Substitutions in a minibinder against a Citrobacter freundii SGNH/GDSL hydrolase family protein

Target sequence: MINMVEKSTSIEYDLPTKFSRKSMMFKKFLLSLLLSAGISGYATAWDYTAMTPDPVPDEVDIAFIGNSITRHAPNKELDWSGDWGMGASKKENDYAHRTATMLGVSQSKIYTRNLYPFETSADSVVGIIDSLETLLSKSKTIVVQLSENVSATGNGGVKQFKKSYSKLISSIPKGKNIFCISSFWKSDETDNVIKSVCNKYGGKYVFIGDIYQNQFAHQNSVLFTNQGVQVHPNDYSMNLIAERLSEKMKANQ

Starting binder sequence: MKLTIEEIKKEIAEEEFYYIMLLHAIGNLAKKNKKGRKIAKKLRPKVYKDFKEVLKETKEFRIM

The two are predicted to dock like this:
Amino acid sequence: MINMVEKSTSIEYDLPTKFSRKSMMFKKFLLSLLLSAGISGYATAWDYTAMTPDPVPDEVDIAFIGNSITRHAPNKELDWSGDWGMGASKKENDYAHRTATMLGVSQSKIYTRNLYPFETSADSVVGIIDSLETLLSKSKTIVVQLSENVSATGNGGVKQFKKSYSKLISSIPKGKNIFCISSFWKSDETDNVIKSVCNKYGGKYVFIGDIYQNQFAHQNSVLFTNQGVQVHPNDYSMNLIAERLSEKMKANQ
Amino acid sequence: MKLTIEEIKKEIAEEEFYYIMLLHAIGNLAKKNKKGRKIAKKLRPKVYKDFKEVLKETKEFRIM
Repeated sequence: MINMVEKSTSIEYDLPTKFSRKSMMFKKFLLSLLLSAGISGYATAWDYTAMTPDPVPDEVDIAFIGNSITRHAPNKELDWSGDWGMGASKKENDYAHRTATMLGVSQSKIYTRNLYPFETSADSVVGIIDSLETLLSKSKTIVVQLSENVSATGNGGVKQFKKSYSKLISSIPKGKNIFCISSFWKSDETDNVIKSVCNKYGGKYVFIGDIYQNQFAHQNSVLFTNQGVQVHPNDYSMNLIAERLSEKMKANQ
Repeated sequence: MKLTIEEIKKEIAEEEFYYIMLLHAIGNLAKKNKKGRKIAKKLRPKVYKDFKEVLKETKEFRIM
């Protein structure tokens, strides 16, 4: 029985009709044309496939949803080869995986996702939230780490972020433990939004904006050549974020 | 074509992200000029409706 399960791995199913290979190929081709025409304000059209989120596992103790600080796929143009919190030297050193370790939560029971392009595209917000339905329902605890890219949009900045962030936090089912992380690069306007919206929906606010003032917080030039990557939390800062998050979570169990 | 549940979940995740990226591209089209805004107004509800149908049809696989 066990050997049969290991060899067979699973029962097979028919692909749903809307997922026909031909239809999907045409969709990808059309999207590539739109992105290649310079419509996108982010990475090249081809980079978006590297950011496809993982399938949701059966059980999730902690879901971490955020930006590049939570997880960023490999990108040769950034000289970034990781698929974890950008700025950490390895997966085990990013804040999400350190938080799990500090709480005694199995690495197989956490989930990380970059919500690209949540902070930069108001039109994507509803689609992103709808795509989170299964993850949010299967997760005990939701950690939200977003704000740092808000000023990069032509989409109304902080006012739009308040609307989008409110919609995201309010979409989390009742009974979930919600933790909302402040900006790493201090931003009073976005931090006020995070704190007020988080508290409104029964979440707990975690302030991390003071960590950047430490001279060792973002010195990544030894490991990384890209200046954008270098300003992300290093292993020292990732550890401090995880300590604050895990202490807040322990205090609110 | 026959797939394992793990393979189907990967296909679903890719399809979901495709719709998110398509909505992003439509939003940028709407910002480009008046013609782009008119096209985006027609496309966005159709794309979103199709995305909602995909989510509905794939829910069984996603919760396995």

All structures and binding outcomes here are computational estimates, and none has been measured.

1. Is binding lost with F17D in the binder? Prediction: Yes, binding declines. F17, in the binder's first helix, rests against target Y48, M51, T52 and P53, whereas the mutant cannot be placed reliably on the target. Aspartate probably suits this largely nonpolar patch poorly, since burying a charge is costly. The starting design remains the running best.

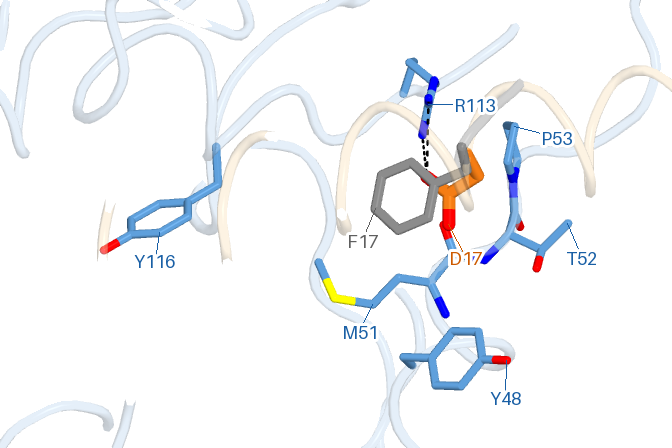
F17D beside target Y48, M51, T52 and P53, with the old side chain gray, the new one orange and target residues blue. Here and below, any dashes link polar atoms that lie close in one sampled model; the text follows the consensus of the predictions, so the two can differ.

2. Would I8R likely compromise the binder's hold on the target? Prediction: Yes, the hold likely weakens. I8 in the first helix lies against target Y13, and no dependable bound structure emerges with arginine. A long, charged side chain may be a poor replacement for compact hydrophobic contact with the ring, and I8 stays.

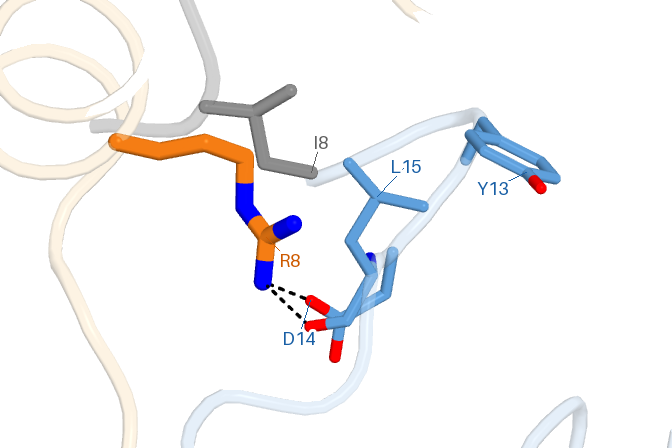
I8R with target Y13, D14 and L15.

3. Is it true that K9Y would leave binding unaffected? Prediction: No, binding would drop. K9 in the first helix touches target P55 and forms a salt bridge with target D58. Tyrosine cannot supply that charge pairing, which may explain the drop, although the mutant's placement is uncertain. The running best keeps K9.

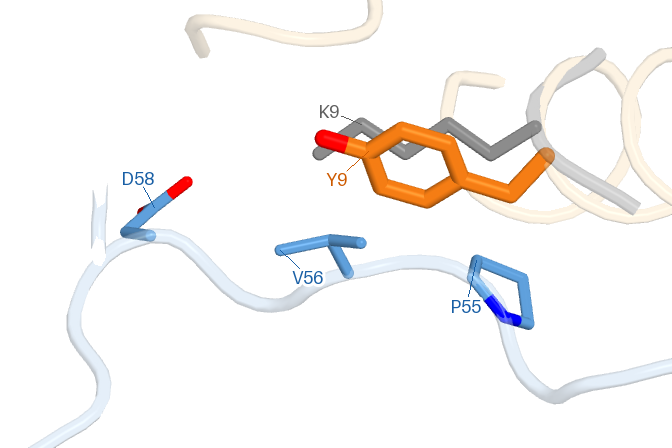
K9Y laid onto the earlier design's pose, with target P55, V56 and D58.

4. Is E6L in the binder favourable or unfavourable for binding? Prediction: Unfavourable. This first-helix glutamate has no consistent partner on the target, and the mutant has no well-defined binding position, so the contacts do not explain the result. The substitution is left behind.

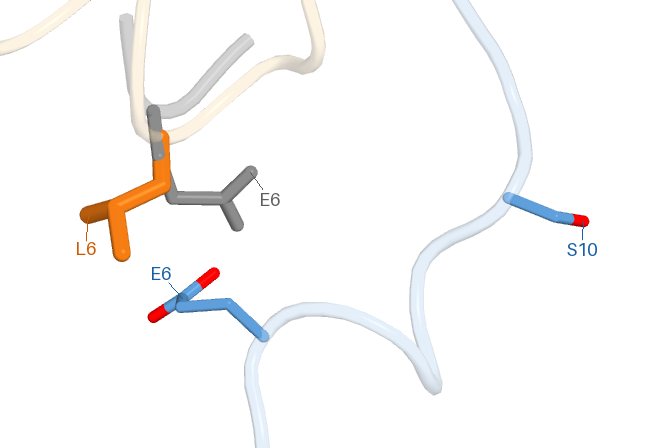
Binder substitution E6L near the target's own E6 and S10.

5. Is binding lost with F17Q? Prediction: No, it is roughly preserved. The substitution removes the ring that meets target Y48, M51, T52 and P53, and the mutant cannot be positioned with confidence. The tie is therefore weak evidence that glutamine can do the ring's job. The starting design is still the running best.

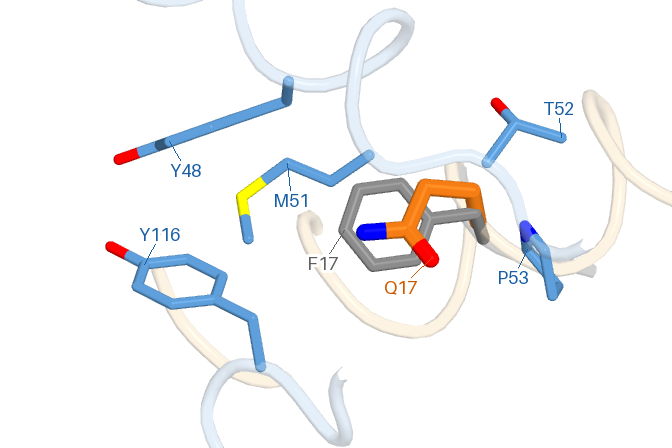
F17Q with target Y48, M51, T52, P53 and Y116.

6. Would Y18L likely compromise the binder's hold? Prediction: Unlikely; the hold would probably tighten greatly. Y18 in the first helix lies against target K27, K28 and L31 and hydrogen-bonds to the K27 backbone. Leucine gives up that bond but keeps all three neighbours and adds target Y48. Elsewhere, binder L22 gains contact with target K27, while the binder's own Y48 stops packing against target D130. The smaller side chain may let the helices nest more closely, outweighing the lost hydrogen bond. This mutant becomes the running best.

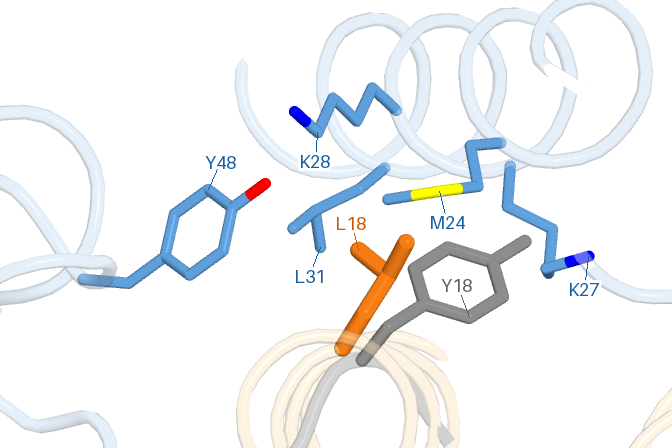
Y18L among target M24, K27, K28, L31 and Y48.

7. Is it true that R44F would leave binding unaffected? Prediction: No, binding would drop sharply. R44, in the binder's second helix, leans on target D123 and forms a salt bridge with it. The mutant yields no trustworthy complex, plausibly because a nonpolar ring leaves the aspartate without its charge partner. R44 is retained.

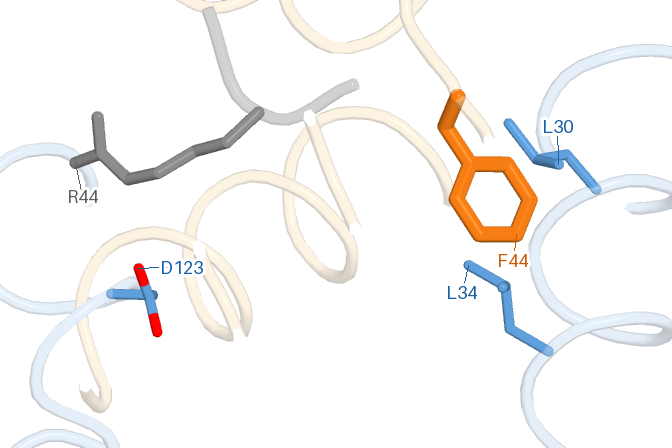
R44F laid onto the earlier design's pose, with target L30, L34 and D123.

8. Is F17N favourable or unfavourable for binding? Prediction: Strongly unfavourable. F17 still covers target Y48, M51, T52 and P53 in the running best, while the mutant's contacts are unresolved. Asparagine is probably too short and polar to cover the same surface, so F17 stays.

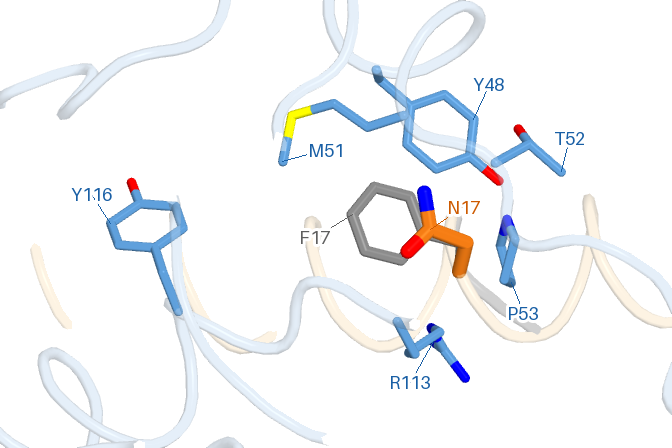
F17N facing target Y48, M51, T52 and P53.

9. Is binding lost with H24E? Prediction: Yes, binding declines steeply. H24 in the first helix hydrogen-bonds to target Y116 and S121, sits against P117 and S121, and has a backbone hydrogen bond with S124. No reliable arrangement is found for the mutant. Glutamate lacks the ring and its ability to donate a hydrogen bond, so it likely cannot sustain this network. The running best is unchanged.

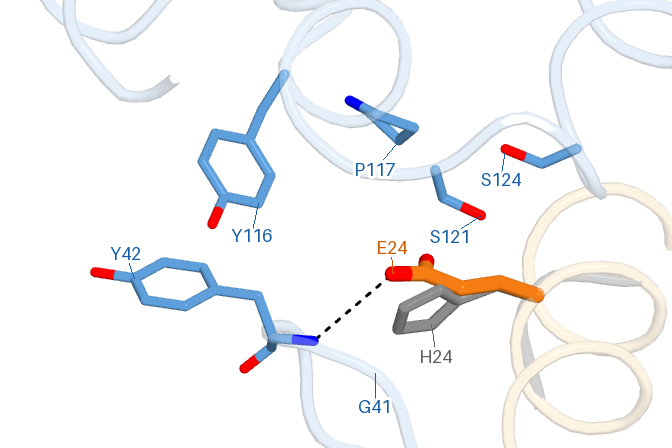
H24E with target Y116, P117, S121 and S124.

10. Would E14K likely compromise the binder's hold? Prediction: Unlikely; the hold would probably become much tighter. E14 in the first helix forms a salt bridge with target K28, whereas lysine only grazes target T52. Binder I20 gains contact with target G127, and two backbone hydrogen bonds disappear, from binder H24 to target S124 and from binder R62 to target K138. These contacts do not readily explain so large a gain, though they may reflect a small shift in how the binder sits. E14K joins Y18L in the running best.

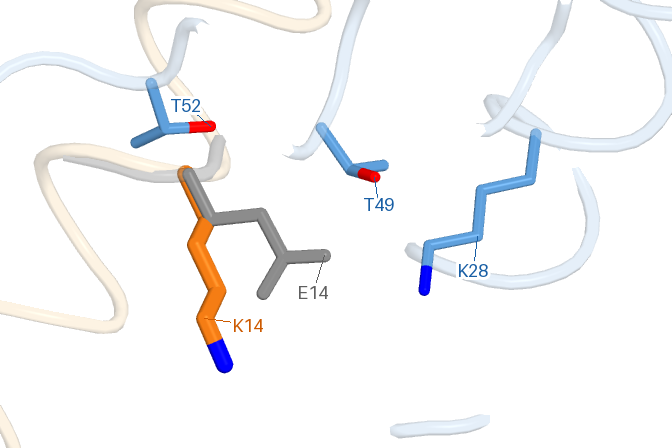
E14K near target K28, T49 and T52.

11. Is it true that G27K would leave binding unaffected? Prediction: No, binding would fall a long way. G27 in the first helix just brushes target D123, and the lysine mutant has no convincing placement. Although the nearby aspartate offers an opposite charge, there may be too little room for a long side chain. Glycine is kept.

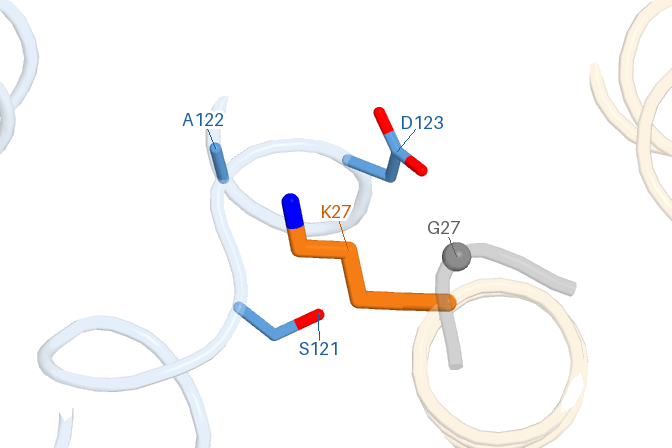
G27K beside target S121, A122 and D123.

12. Is F17T favourable or unfavourable for binding? Prediction: Highly unfavourable. Threonine keeps the ring's contacts with target Y48, M51 and T52 but no longer reaches P53. Binder K32 picks up a contact with target G38, which apparently does not make up for thinner coverage of the patch. The substitution is not carried forward.

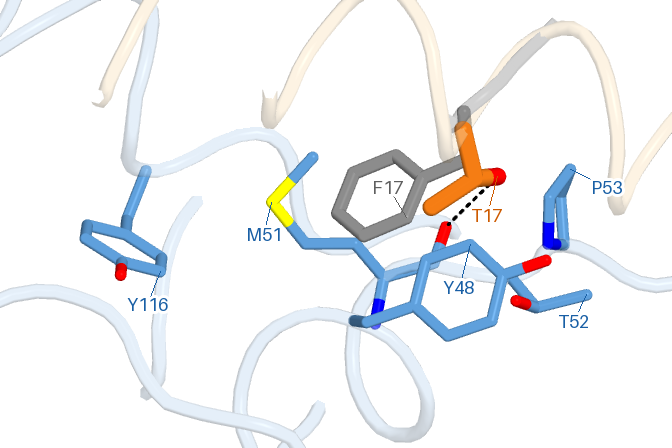
F17T with target Y48, M51, T52, P53 and Y116.

13. Is binding lost with F17Q in the binder that now carries Y18L and E14K? Prediction: Yes, binding declines greatly. Glutamine touches target M51 and T52 but loses target Y48 and P53. Binder R44 gains packing against target D123, yet three other links vanish: binder I20 with target G127, the hydrogen bond from binder H24 to target S121, and the salt bridge from binder K52 to target D130. A substitution that looks neutral in the starting design is costly here, perhaps because a better-fitting interface has more to lose. F17 stays.

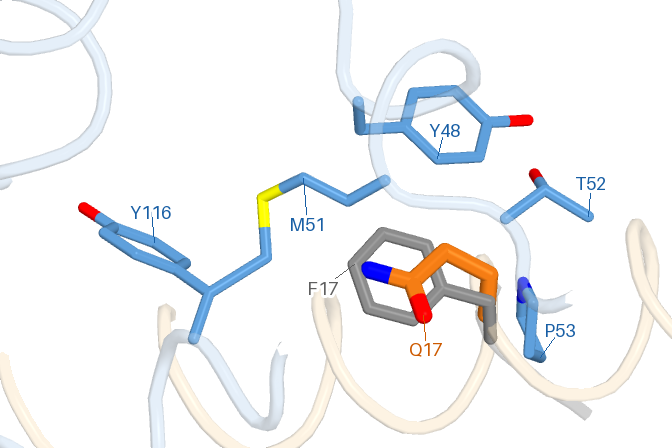
F17Q alongside target Y48, M51, T52 and P53.

14. Would I63E likely compromise the binder's hold? Prediction: Unlikely; the hold would probably tighten. At the end of the second helix, isoleucine and glutamate alike make only glancing contact with target T134 and K138. The neighbouring binder R62, however, gains a salt bridge with target E133. The benefit may come from that bridge and from placing an acidic group at a polar edge near a lysine. I63E is added to the running best.

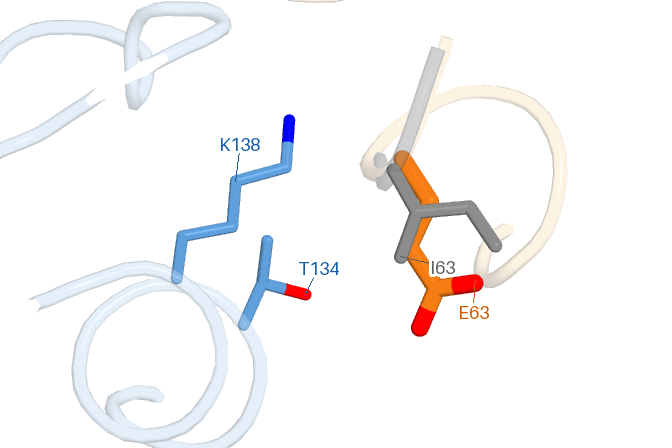
I63E with target T134 and K138.

15. Is it true that F17K would leave binding unaffected? Prediction: No, binding would drop substantially. Lysine keeps target M51 and T52 and reaches A50, hydrogen-bonding to its backbone, but gives up target Y48 and P53. Binder H24 and E63 gain backbone hydrogen bonds, while binder K9, K10 and I20 lose their links to target D58, P55 and G127, respectively. The added polar bonds seem unable to replace the ring's broad packing, and the running best stands.

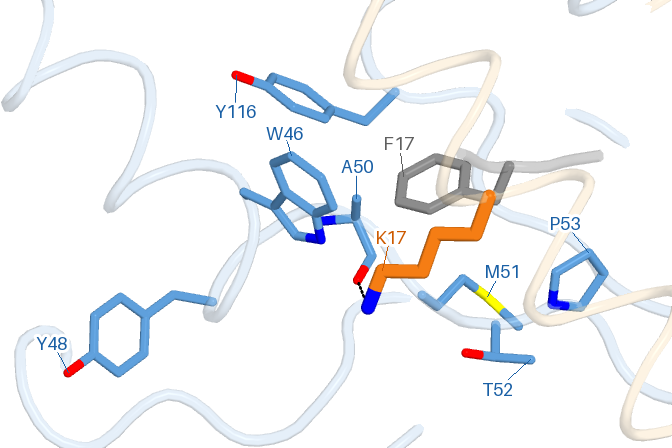
F17K with target Y48, A50, M51, T52 and P53.

16. Is Y19F favourable or unfavourable for binding? Prediction: Neither; it looks neutral. Y19 in the first helix lies along target K27 and hydrogen-bonds to it. Phenylalanine keeps the packing without the bond, suggesting that the hydroxyl adds little. The running best retains Y19.

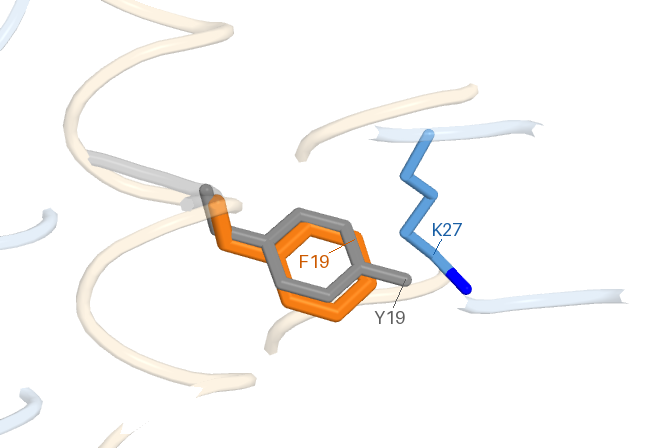
Y19F next to target K27.

17. Is binding lost with N28E? Prediction: No, it is essentially preserved. N28 in the first helix touches target I39 and hydrogen-bonds to the backbone of target S40, while glutamate finds no lasting partner. Binder K9 also loses its salt bridge with target D58, and binder R62 its packing against target T134. The contacts leave it unclear why these losses cost so little. N28 is kept.

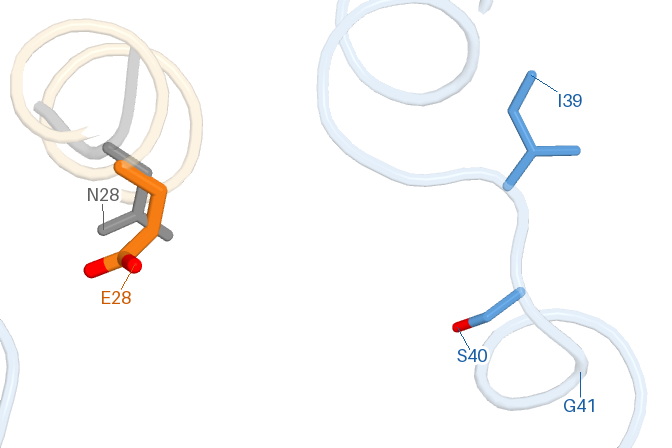
N28E near target I39, S40 and G41.

The best design overall carries E14K, Y18L and I63E. It has a confidently modelled interface and is predicted to bind far better than the starting design.

Final binder sequence: MKLTIEEIKKEIAKEEFLYIMLLHAIGNLAKKNKKGRKIAKKLRPKVYKDFKEVLKETKEFREM

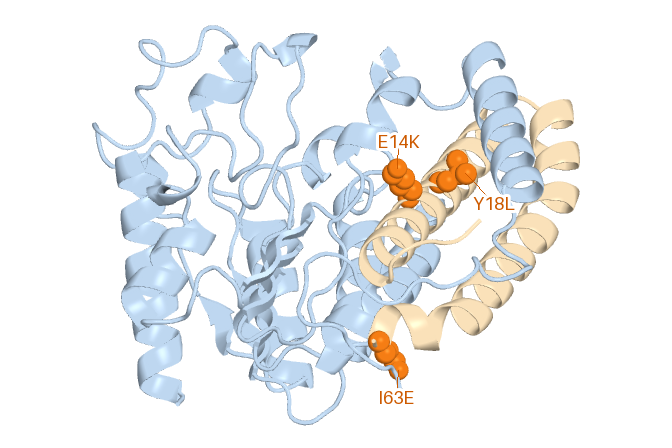
The whole final complex, with the target pale blue, the binder pale orange and the side chains from E14K, Y18L and I63E as orange spheres.

What does this target want from a binder? The predictions favour hydrophobic side chains of well-matched size along the binder's first helix: I8 against target Y13, F17 across target Y48, M51, T52 and P53, and leucine rather than tyrosine at position 18, against target K27, K28, L31 and Y48. Around these they favour specific polar partners, with binder H24 hydrogen-bonding to target S121 and the positive K9 and R44 facing target D58 and D123. Lysine at binder position 14 and glutamate at 63 are also preferred, although neither makes much direct contact. Position 19 tolerates phenylalanine and position 28 glutamate, with no expected gain.

The predictions argue against polar or charged replacements for binder F17, arginine at position 8, glutamate at 24, lysine at 27, and aromatic rings in place of K9 or R44. They also disfavour leucine at binder position 6, for reasons the contacts do not reveal.